Scientist: The target is a glutathione S-transferase from Marivita, and the binder is a 77-residue minibinder.

Target sequence: MLTLITFPEGLDEPCLSPFCLKSMIQLEMSGQDWTPEYTGNPAAGPLNRLPALRTPEGVIPESAFIQAYLEGKGADFYPGMSARRRAQGQALIRMIEEHLRLGLAHDRWLVDANWTHLGPVIFAEVPALMRPAVATLARRQVRAGLLSQGCARMTEDQRMECFLPDLDCLTDHLWETRYLLGDHPTAPDTIAVPVLSMIAGLPEETALRRAVRENPTLMAYIERGRAALYPEPSCYAVAA

Starting binder: SRERILRDIREYLLEAAARSPNGGDEAAVLDFLEDIEDIDDPEEIIFLVEAFLYLYGANDPEFREEAEEFLDHLRAQ

Predicted starting complex, target first:
């Protein structure tokens, strides 16, 4: 019934985009029946972005609007949580999506050793003749965005000074609980697990990858979150 | 020349975006035009324009046909 338009699987993840994976997790947590539609082209979605959710009522862009749609169908991404806890969750989501994730984007797209692993996987569905041009254009666009934001202008040490406090914040939230806001998953976990897992899973070493992989609290959390939140491989089966 | 190719690209893409119902298309075109401004080699420019048009027209067969004619025009320069 529901179809998620998403980047393909790869690099040991159900899909390559942390936002697409966030929406897969949202769908799993909602209990809705869904199937993926894989593409390497963000123009397949509204606003020229992925993820997008095709529903009987229309196509919904953006993981935040997808969350609101699922909430309108009865999903609760903050079960048992006060308004204050929901506000904490929203702040964590913004920190992860708008700051820590940029470290992942930098290390995947702009570190040559990792880019050689990403390019072939993310553009696998682009015709071979077009693939070099599309990959070059996409990398230039990501570089321009990270330069405009600022982190691509920094040295590795400066980036780590910016990102280590984010990792400390997540670690401190996990001090006494299994998930960020308690012992059960909530909305901030839907993006924290993908972003942390993808950083830890970078094919080649970076300072950020090392910081996550050497943090036993975060590594245990990634393992728990992947087991609890990620869709099963059977969820990718072609609809009968 | 490089100047003529860039002028033709700018005019074509902005006109296409002006007709598009997608609110992100003009922003995407303006960003792309800024990105290619620093490229000296006309063949590299055309290489990237082909990629941009491929992505822009992914779900529009008529647009893809028109885009190929435009690419042929650029290549003939």
């Amino acid at each position: 019934m529901l179809t998620l338009i998403t980047f393909p699987e790869g690099l040991d993840e159900p899909c390559l985009s942390p936002f697409c994976l966030k929406s897969m997790i949202q769908l799993e947590m909602s209990g809705q029946d869904w199937t993926p539609e894989y593409t390497g082209n963000p123009a397949a979605g509204p606003l020229n972005r992925l993820p997008a959710l095709r529903t009987p009522e229309g196509v919904i862009p953006e993981s935040a609007f997808i969350q609101a749609y699922l909430e309108g169908k009865g999903a609760d991404f903050y079960p048992g949580m006060s308004a204050r806890r929901r506000a904490q969750g929203q702040a964590l989501i913004r920190m992860i999506e708008e700051h820590l994730r940029l470290g992942l984007a930098h290390d995947r797209w702009l570190v040559d050793a990792n880019w050689t692993h990403l390019g072939p996987v993310i553009f696998a569905e682009v015709p071979a003749l077009m693939r070099p041009a599309v990959a070059t254009l996409a990398r230039r666009q990501v570089r321009a965005g990270l330069l405009s934001q600022g982190c691509a202008r920094m040295t590795e040490d400066q980036r780590m000074e910016c990102f280590l406090p984010d990792l400390d914040c997540l670690t401190d939230h996990l001090w006494e609980t299994r998930y960020l806001l308690g012992d059960h998953p909530t909305a901030p976990d839907t993006i924290a697990v993908p972003v942390l897992s993808m950083i830890a899973g970078l094919p080649e070493e970076t300072a950020l990858r090392r910081a996550v992989r050497e943090n036993p609290t975060l590594m245990a959390y990634i393992e728990r979150g992947r087991a609890a939140l990620y869709p099963e491989p059977s969820c990718y089966a072609v609809a009968a | 020349s490089r100047e003529r190719i860039l002028r033709d690209i700018r005019e074509y893409l902005l006109e296409a975006a002006a007709r598009s119902p997608n609110g992100g298309d003009e922003a995407a075109v303006l960003d792309f035009l800024e990105d290619i401004e620093d490229i000296d080699d006309p063949e590299e420019i055309i290489f990237l324009v082909e990629a941009f048009l491929y992505l822009y027209g992914a779900n529009d067969p008529e647009f893809r046909e028109e885009a190929e004619e435009f690419l042929d025009h650029l290549r003939a320069q």

Where do they meet?

Colleague: The site spans a largely hydrophobic helical stretch of the target, from Met130 to Arg140, and a loop region bearing Asn41 and Asn48. The binder faces it mainly with helices 2 and 3. All structures and binding effects here are computed, and none has been tested experimentally.

Scientist: What happens when the binder carries Asp35→Val, Asp38→Glu, Phe47→Tyr and Asn59→Glu?

Colleague: Predicted affinity decreases sharply. Originally, both helix 2 aspartates form salt bridges with target Arg140, Phe47 lies against target Pro132, Ala133 and Thr136, and loop residue Asn59 is peripheral. The variant cannot be placed reliably, so no single mutation can be blamed.

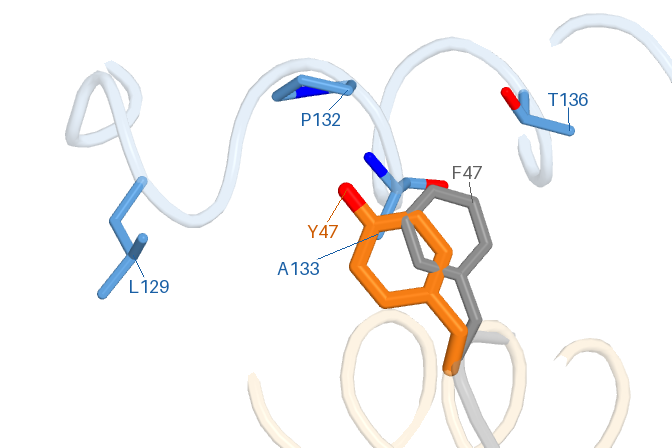
Phe47→Tyr is overlaid on the earlier pose near target Pro132, Ala133 and Thr136, with the old side chain gray, the new one orange and target residues blue. Here and below, any dashes link polar atoms that lie close in one sampled model; a bond that most other predictions lack is treated as absent in the text.

Scientist: What about Asp35→Val with Ile39→Val?

Colleague: The pair is computed to be strongly unfavorable. Asp35 and loop residue Ile39 both rest against target Arg140 in the starting design. Removing a charge while shortening its neighbor may leave that arginine poorly supported, though no dependable pose confirms this.

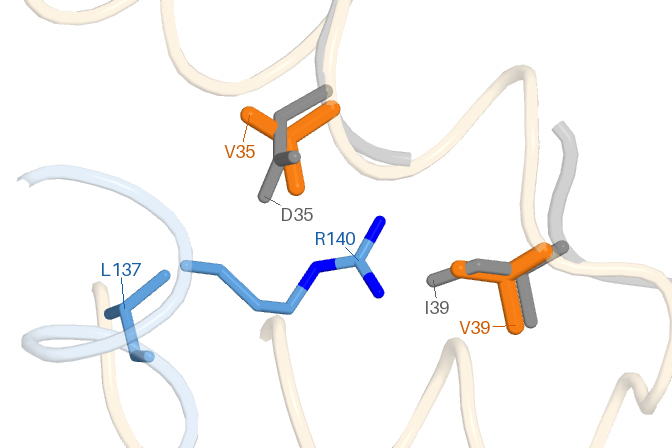
Asp35→Val and Ile39→Val are overlaid on the earlier pose beside target Leu137 and Arg140.

Scientist: And Asp35→Asn, Ala51→Val, Phe52→Tyr and Leu55→Thr?

Colleague: They are predicted to weaken binding greatly. On helix 3, the original Ala51, Phe52 and Leu55 together cover target Ala133, Val134 and Leu137. Crowding or added polarity could spoil that hydrophobic fit, but the variant's placement is uncertain.

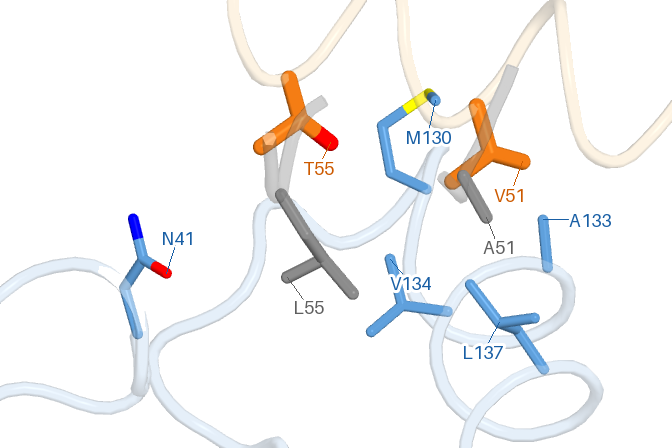
Ala51→Val and Leu55→Thr appear with target Asn41, Ala133, Val134 and Leu137.

Scientist: How do Phe32→Ile, Asp35→Glu, Ile39→Lys and Ala58→Glu fare?

Colleague: Predicted affinity decreases steeply, and no convincing pose emerges. Phe32 originally covers target Leu137, while Ala58 only grazes target Asn41. A lysine replacing Ile39 might repel target Arg140, although its effect is not isolated.

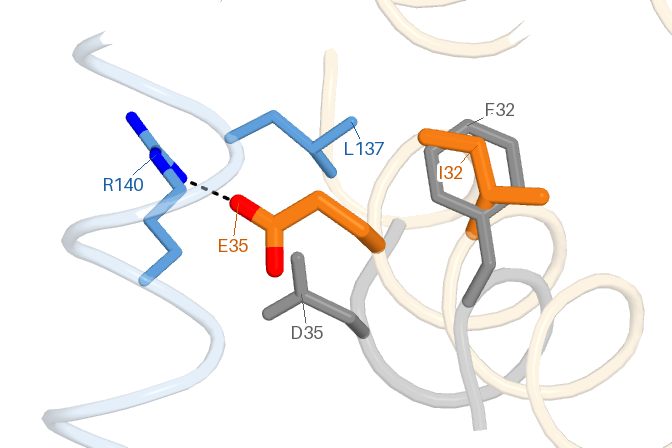
Asp35→Glu and Phe32→Ile are shown with target Leu137 and Arg140.

Scientist: What do Gly23→Pro and Ala28→Arg do?

Colleague: They are predicted to strengthen binding, making this variant the incumbent, the design that further mutations build on. Neither helix 2 position had a steady contact before. Arg28 now lies against target Asn48 and hydrogen-bonds to it, plausibly thanks to its longer reach. Pro23 has no consistent contact, but might contribute by stiffening the start of the helix.

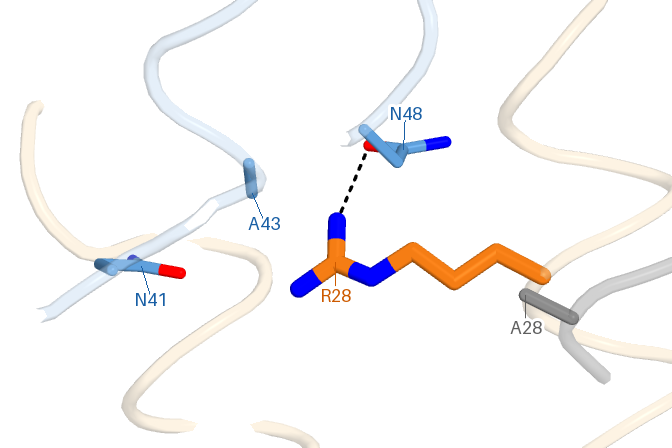
Ala28→Arg is shown with target Asn41, Ala43 and Asn48.

Scientist: How does adding Asp35→Glu and Ala58→Ser compare?

Colleague: It is computed to be highly unfavorable. Glu35 keeps the salt bridge to target Arg140 but loses the backbone hydrogen bond. Ser58 gains a hydrogen bond to target Asn41, while binder Leu55 loses its packing there. Preserving charge apparently does not guarantee the same fit.

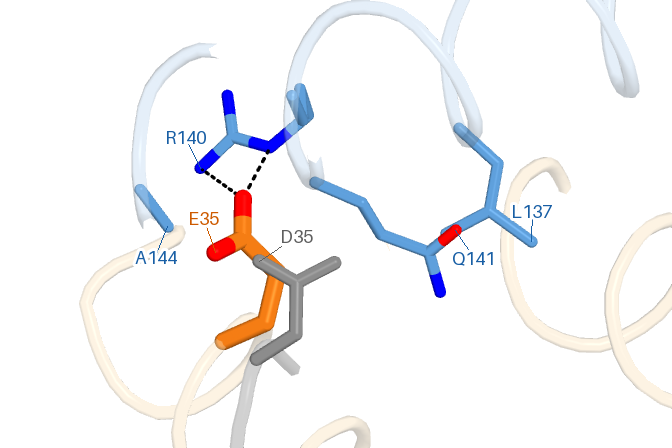
Asp35→Glu appears with target Leu137, Arg140, Gln141 and Ala144.

Scientist: What of Asn22→Ser, Arg28→His, Phe32→Ala and Leu48→Phe?

Colleague: Binding is predicted to weaken greatly, with no reliable placement. Asn22 is marginal in the incumbent, but Arg28 holds target Asn48, and binder Phe32 and Leu48 both meet target Leu137. Shortening Arg28 and Phe32 while enlarging Leu48 could disturb both parts of the site.

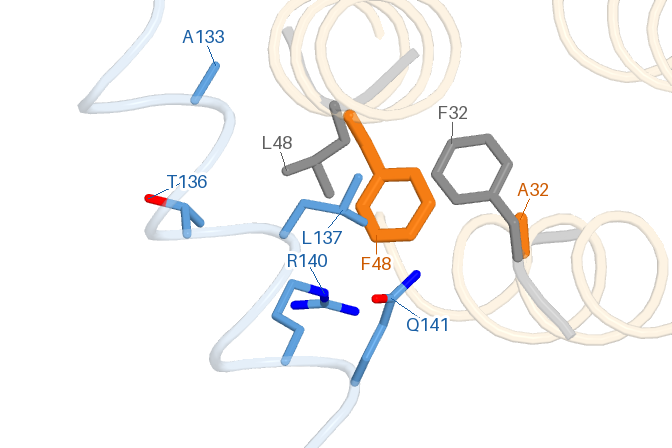
Leu48→Phe and Phe32→Ala are overlaid on the earlier pose near target Thr136, Leu137 and Arg140.

Scientist: And Phe47→Met with Tyr54→Val, on helix 3?

Colleague: Predicted affinity decreases markedly. The incumbent's Phe47 covers target Pro132, Ala133 and Thr136, and its Tyr54 meets target Pro127 and Met130. Valine may be too short to replace that tyrosine, though the variant has no trustworthy pose to check.

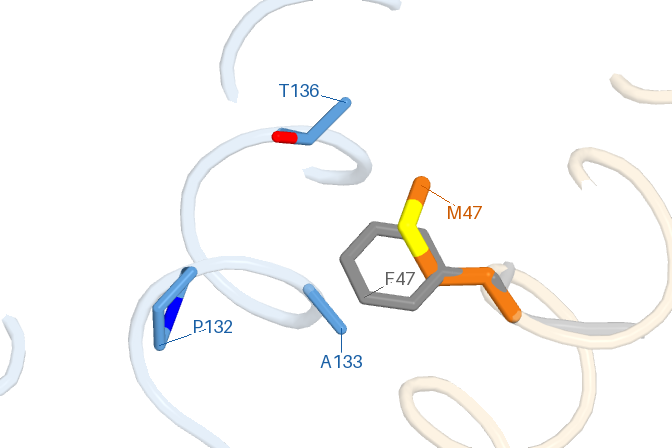
Phe47→Met is shown with target Pro132, Ala133 and Thr136.

Scientist: What follows from Ile39→Val and Glu50→Met?

Colleague: Predicted affinity is essentially unchanged, so the incumbent stays. Met50 leans on target Met130, as the glutamate did. The smaller Val39 only brushes target Arg140, binder Asp35 loses its packing there, and binder Leu55 loses a backbone hydrogen bond to target Asn41. These losses may be minor, or offset by a more hydrophobic partner for Met130.

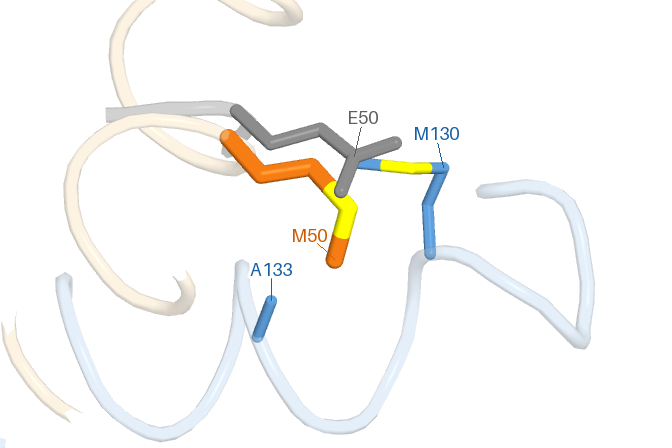
Glu50→Met appears beside target Met130 and Ala133.

Scientist: How about Gly24→Ala, Asp35→Val, Phe47→Met and Glu50→Met?

Colleague: This set is computed to be favorable, and all four enter the incumbent. Where glycine scarcely reached the target loop, Ala24 meets its Leu47 and makes a backbone hydrogen bond with its Asn48. Val35 trades polar bonds to target Arg140 for packing against Arg140 and Gln141, while binder Glu44 takes up a salt bridge to that arginine. Met47 keeps target Ala133 and Thr136 but loses Pro132, and Met50 stays on target Met130. The replacement salt bridge may explain why valine is tolerated here, but the gain belongs to the set.

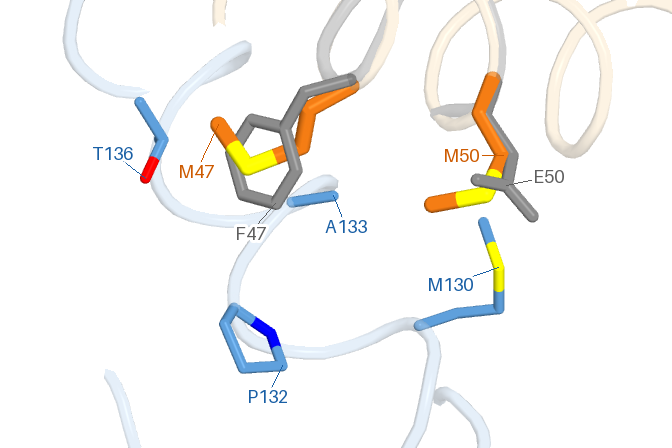
Phe47→Met and Glu50→Met are shown with target Met130, Pro132, Ala133 and Thr136.

Scientist: What is the effect of Asp25→Ser and Glu44→Tyr?

Colleague: They are predicted to weaken binding severely, leaving the pose unresolved. Asp25 only skims target Asn48, whereas Glu44, on helix 3, supplies the salt bridge to target Arg140. Losing that charge partner seems the likelier cause.

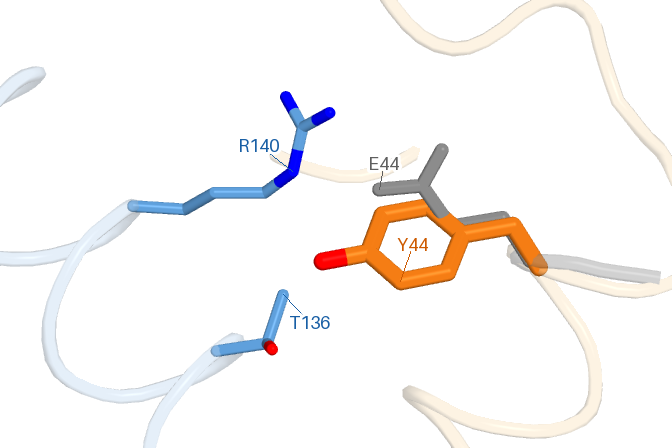
Glu44→Tyr is overlaid on the earlier pose beside target Thr136 and Arg140.

Scientist: And Arg28→Gln with Ala51→Glu?

Colleague: That variant is computed to be very unfavorable and cannot be positioned with confidence. Ala51 nestles among target Ala133, Val134 and Leu137, where glutamate would probably bury a charge. Glutamine may also lose Arg28's hold on target Asn48.

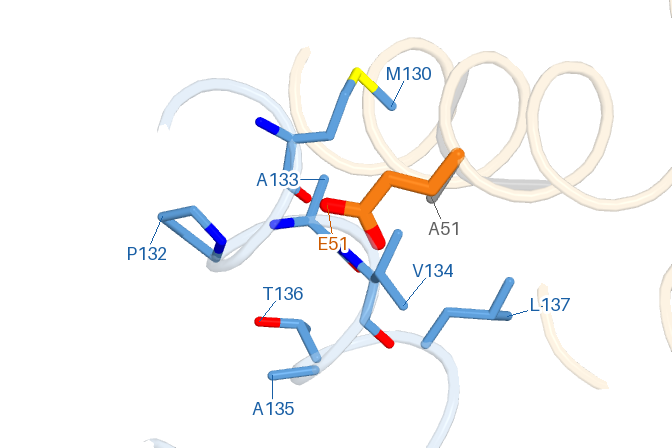
Ala51→Glu is overlaid on the earlier pose near target Ala133, Val134 and Leu137.

Scientist: What comes of Leu55→His and Ala58→Phe?

Colleague: Predicted affinity decreases substantially. His55 retains leucine's contacts with target Asn41 and Val134, and Phe58 loses only alanine's faint touch on Asn41. The contacts do not explain so large a drop.

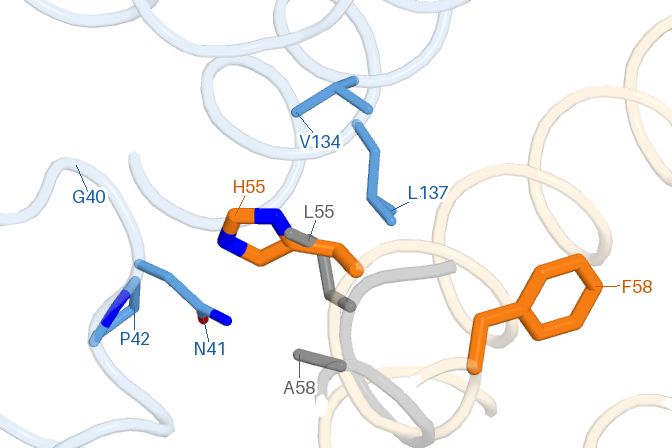
Leu55→His and Ala58→Phe appear with target Asn41, Val134 and Leu137.

Scientist: How do Arg28→Tyr and Ile39→Val compare?

Colleague: Predicted affinity increases, and both join the incumbent. Tyr28 gives up the hydrogen bond to target Asn48 but lies against both Asn48 and Ala43, suggesting that a broad ring suits this surface. Binder Ala24 also loses its hydrogen bond to Asn48. Val39 stays against target Arg140, now joined by binder Leu48. Val35 and Val39 were strongly unfavorable together in the starting design, so their predicted effect appears to depend on their surroundings.

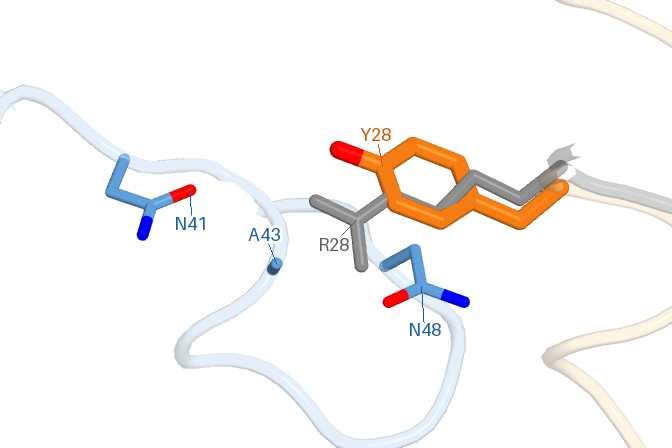
Arg28→Tyr is shown with target Asn41, Ala43 and Asn48.

Scientist: What about Phe32→Tyr and Ala51→Arg?

Colleague: Binding is predicted to weaken drastically, and no credible pose remains. Both original residues touch target Leu137. Arginine probably fits the snug hydrophobic space around binder position 51 no better than glutamate, and tyrosine's hydroxyl may add a cost.

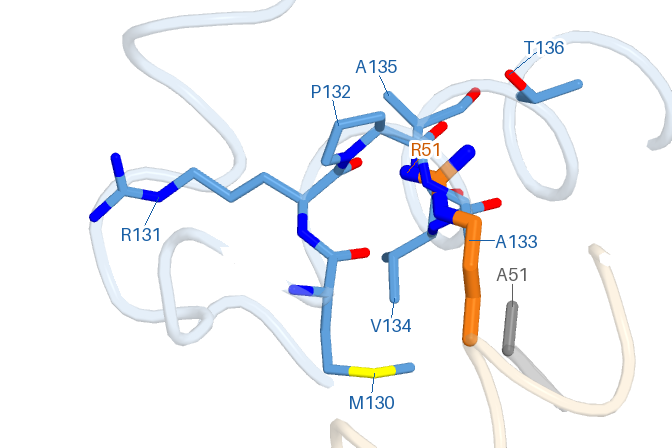
Ala51→Arg is overlaid on the earlier pose near target Met130, Ala133 and Val134.

Scientist: And Leu48→Met with Phe52→Ala?

Colleague: Together they are computed to be strongly unfavorable. Met48 keeps target Leu137 and Arg140 but loses Thr136. Position 52 hardly reaches Leu137 before or after, yet binder Tyr28 comes off target Ala43 and Asn48. Phe52 may therefore support the interface from within the binder.

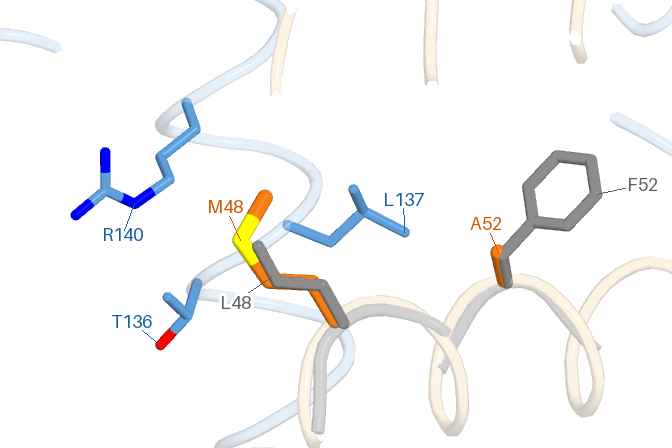
Leu48→Met and Phe52→Ala appear with target Thr136, Leu137 and Arg140.

Scientist: What do Asp25→Ala and Phe52→Val do?

Colleague: Predicted affinity decreases greatly. Ala25 cannot keep aspartate's hydrogen bond to target Asn48, and Val52, like phenylalanine, only grazes target Leu137. Binder Tyr28 leaves target Ala43 and Asn48 to hydrogen-bond with Gln141, and binder Asn22 releases the backbone of target Pro46. New contacts from binder Tyr54 to target Val134 and binder Tyr56 to target Asn48 do not appear to compensate. Again, a smaller residue 52 accompanies disrupted Tyr28 packing.

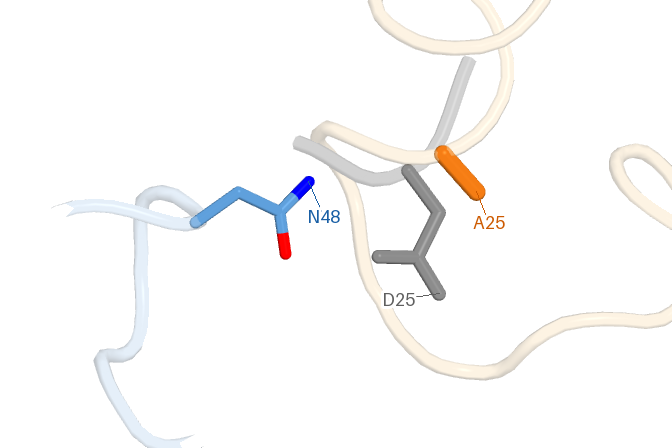
Asp25→Ala is shown beside target Asn48.

Scientist: How do Tyr28→Arg, Val35→Phe, Ala51→Gly and Ala76→Ser fare?

Colleague: They are predicted to weaken binding by a wide margin. Without alanine's methyl group, Gly51 scarcely reaches target Ala133, Val134 and Leu137, and it may loosen helix 3. Arg28 keeps target Asn48 but loses Ala43, while Phe35 keeps target Arg140 and exchanges Gln141 for Leu137. Binder Ala24, Asp25 and Val39 also lose contacts, so the cause may be spread out. Position 76, on helix 4, has no steady contact either way.

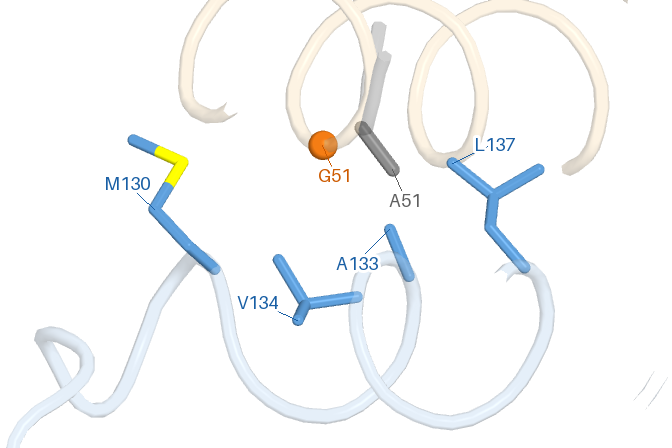
Ala51→Gly appears with target Met130, Ala133, Val134 and Leu137.

Scientist: Which design is best overall?

Colleague: It is the incumbent carrying Gly23→Pro, Gly24→Ala, Ala28→Tyr, Asp35→Val, Ile39→Val, Phe47→Met and Glu50→Met. It is predicted to bind far more strongly than the start, with a confidently modeled interface.

Final binder: SRERILRDIREYLLEAAARSPNPADEAYVLDFLEVIEDVDDPEEIIMLVMAFLYLYGANDPEFREEAEEFLDHLRAQ

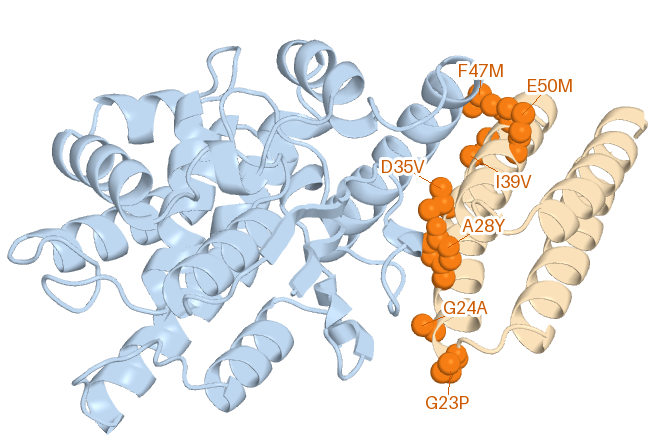
The whole final complex shows the target in pale blue and the binder in pale orange, with side chains that differ from the start as orange spheres.

Scientist: What does this target want from a binder?

Colleague: The predictions favor hydrophobic cover for the target helix around Met130, Ala133, Val134 and Leu137. The binder supplies it through Phe32, Met47, Leu48, Met50, Tyr54 and Leu55, surrounding a small Ala51. Target Arg140 is best served by an acidic partner, here binder Glu44, with nonpolar packing from Val35, Val39 and Leu48. For the target stretch from Ala43 to Asn48, the favored binder offers packing from Ala24 and an aromatic Tyr28, plus hydrogen bonds from Asn22 and Asp25.

Because the mutations come in groups, individual preferences are inferences. Still, the predictions argue against charge, added bulk or glycine at binder position 51, shrinking the aromatics at 32, 52 or 54, making 55 polar, and leaving target Arg140 short of acidic partners.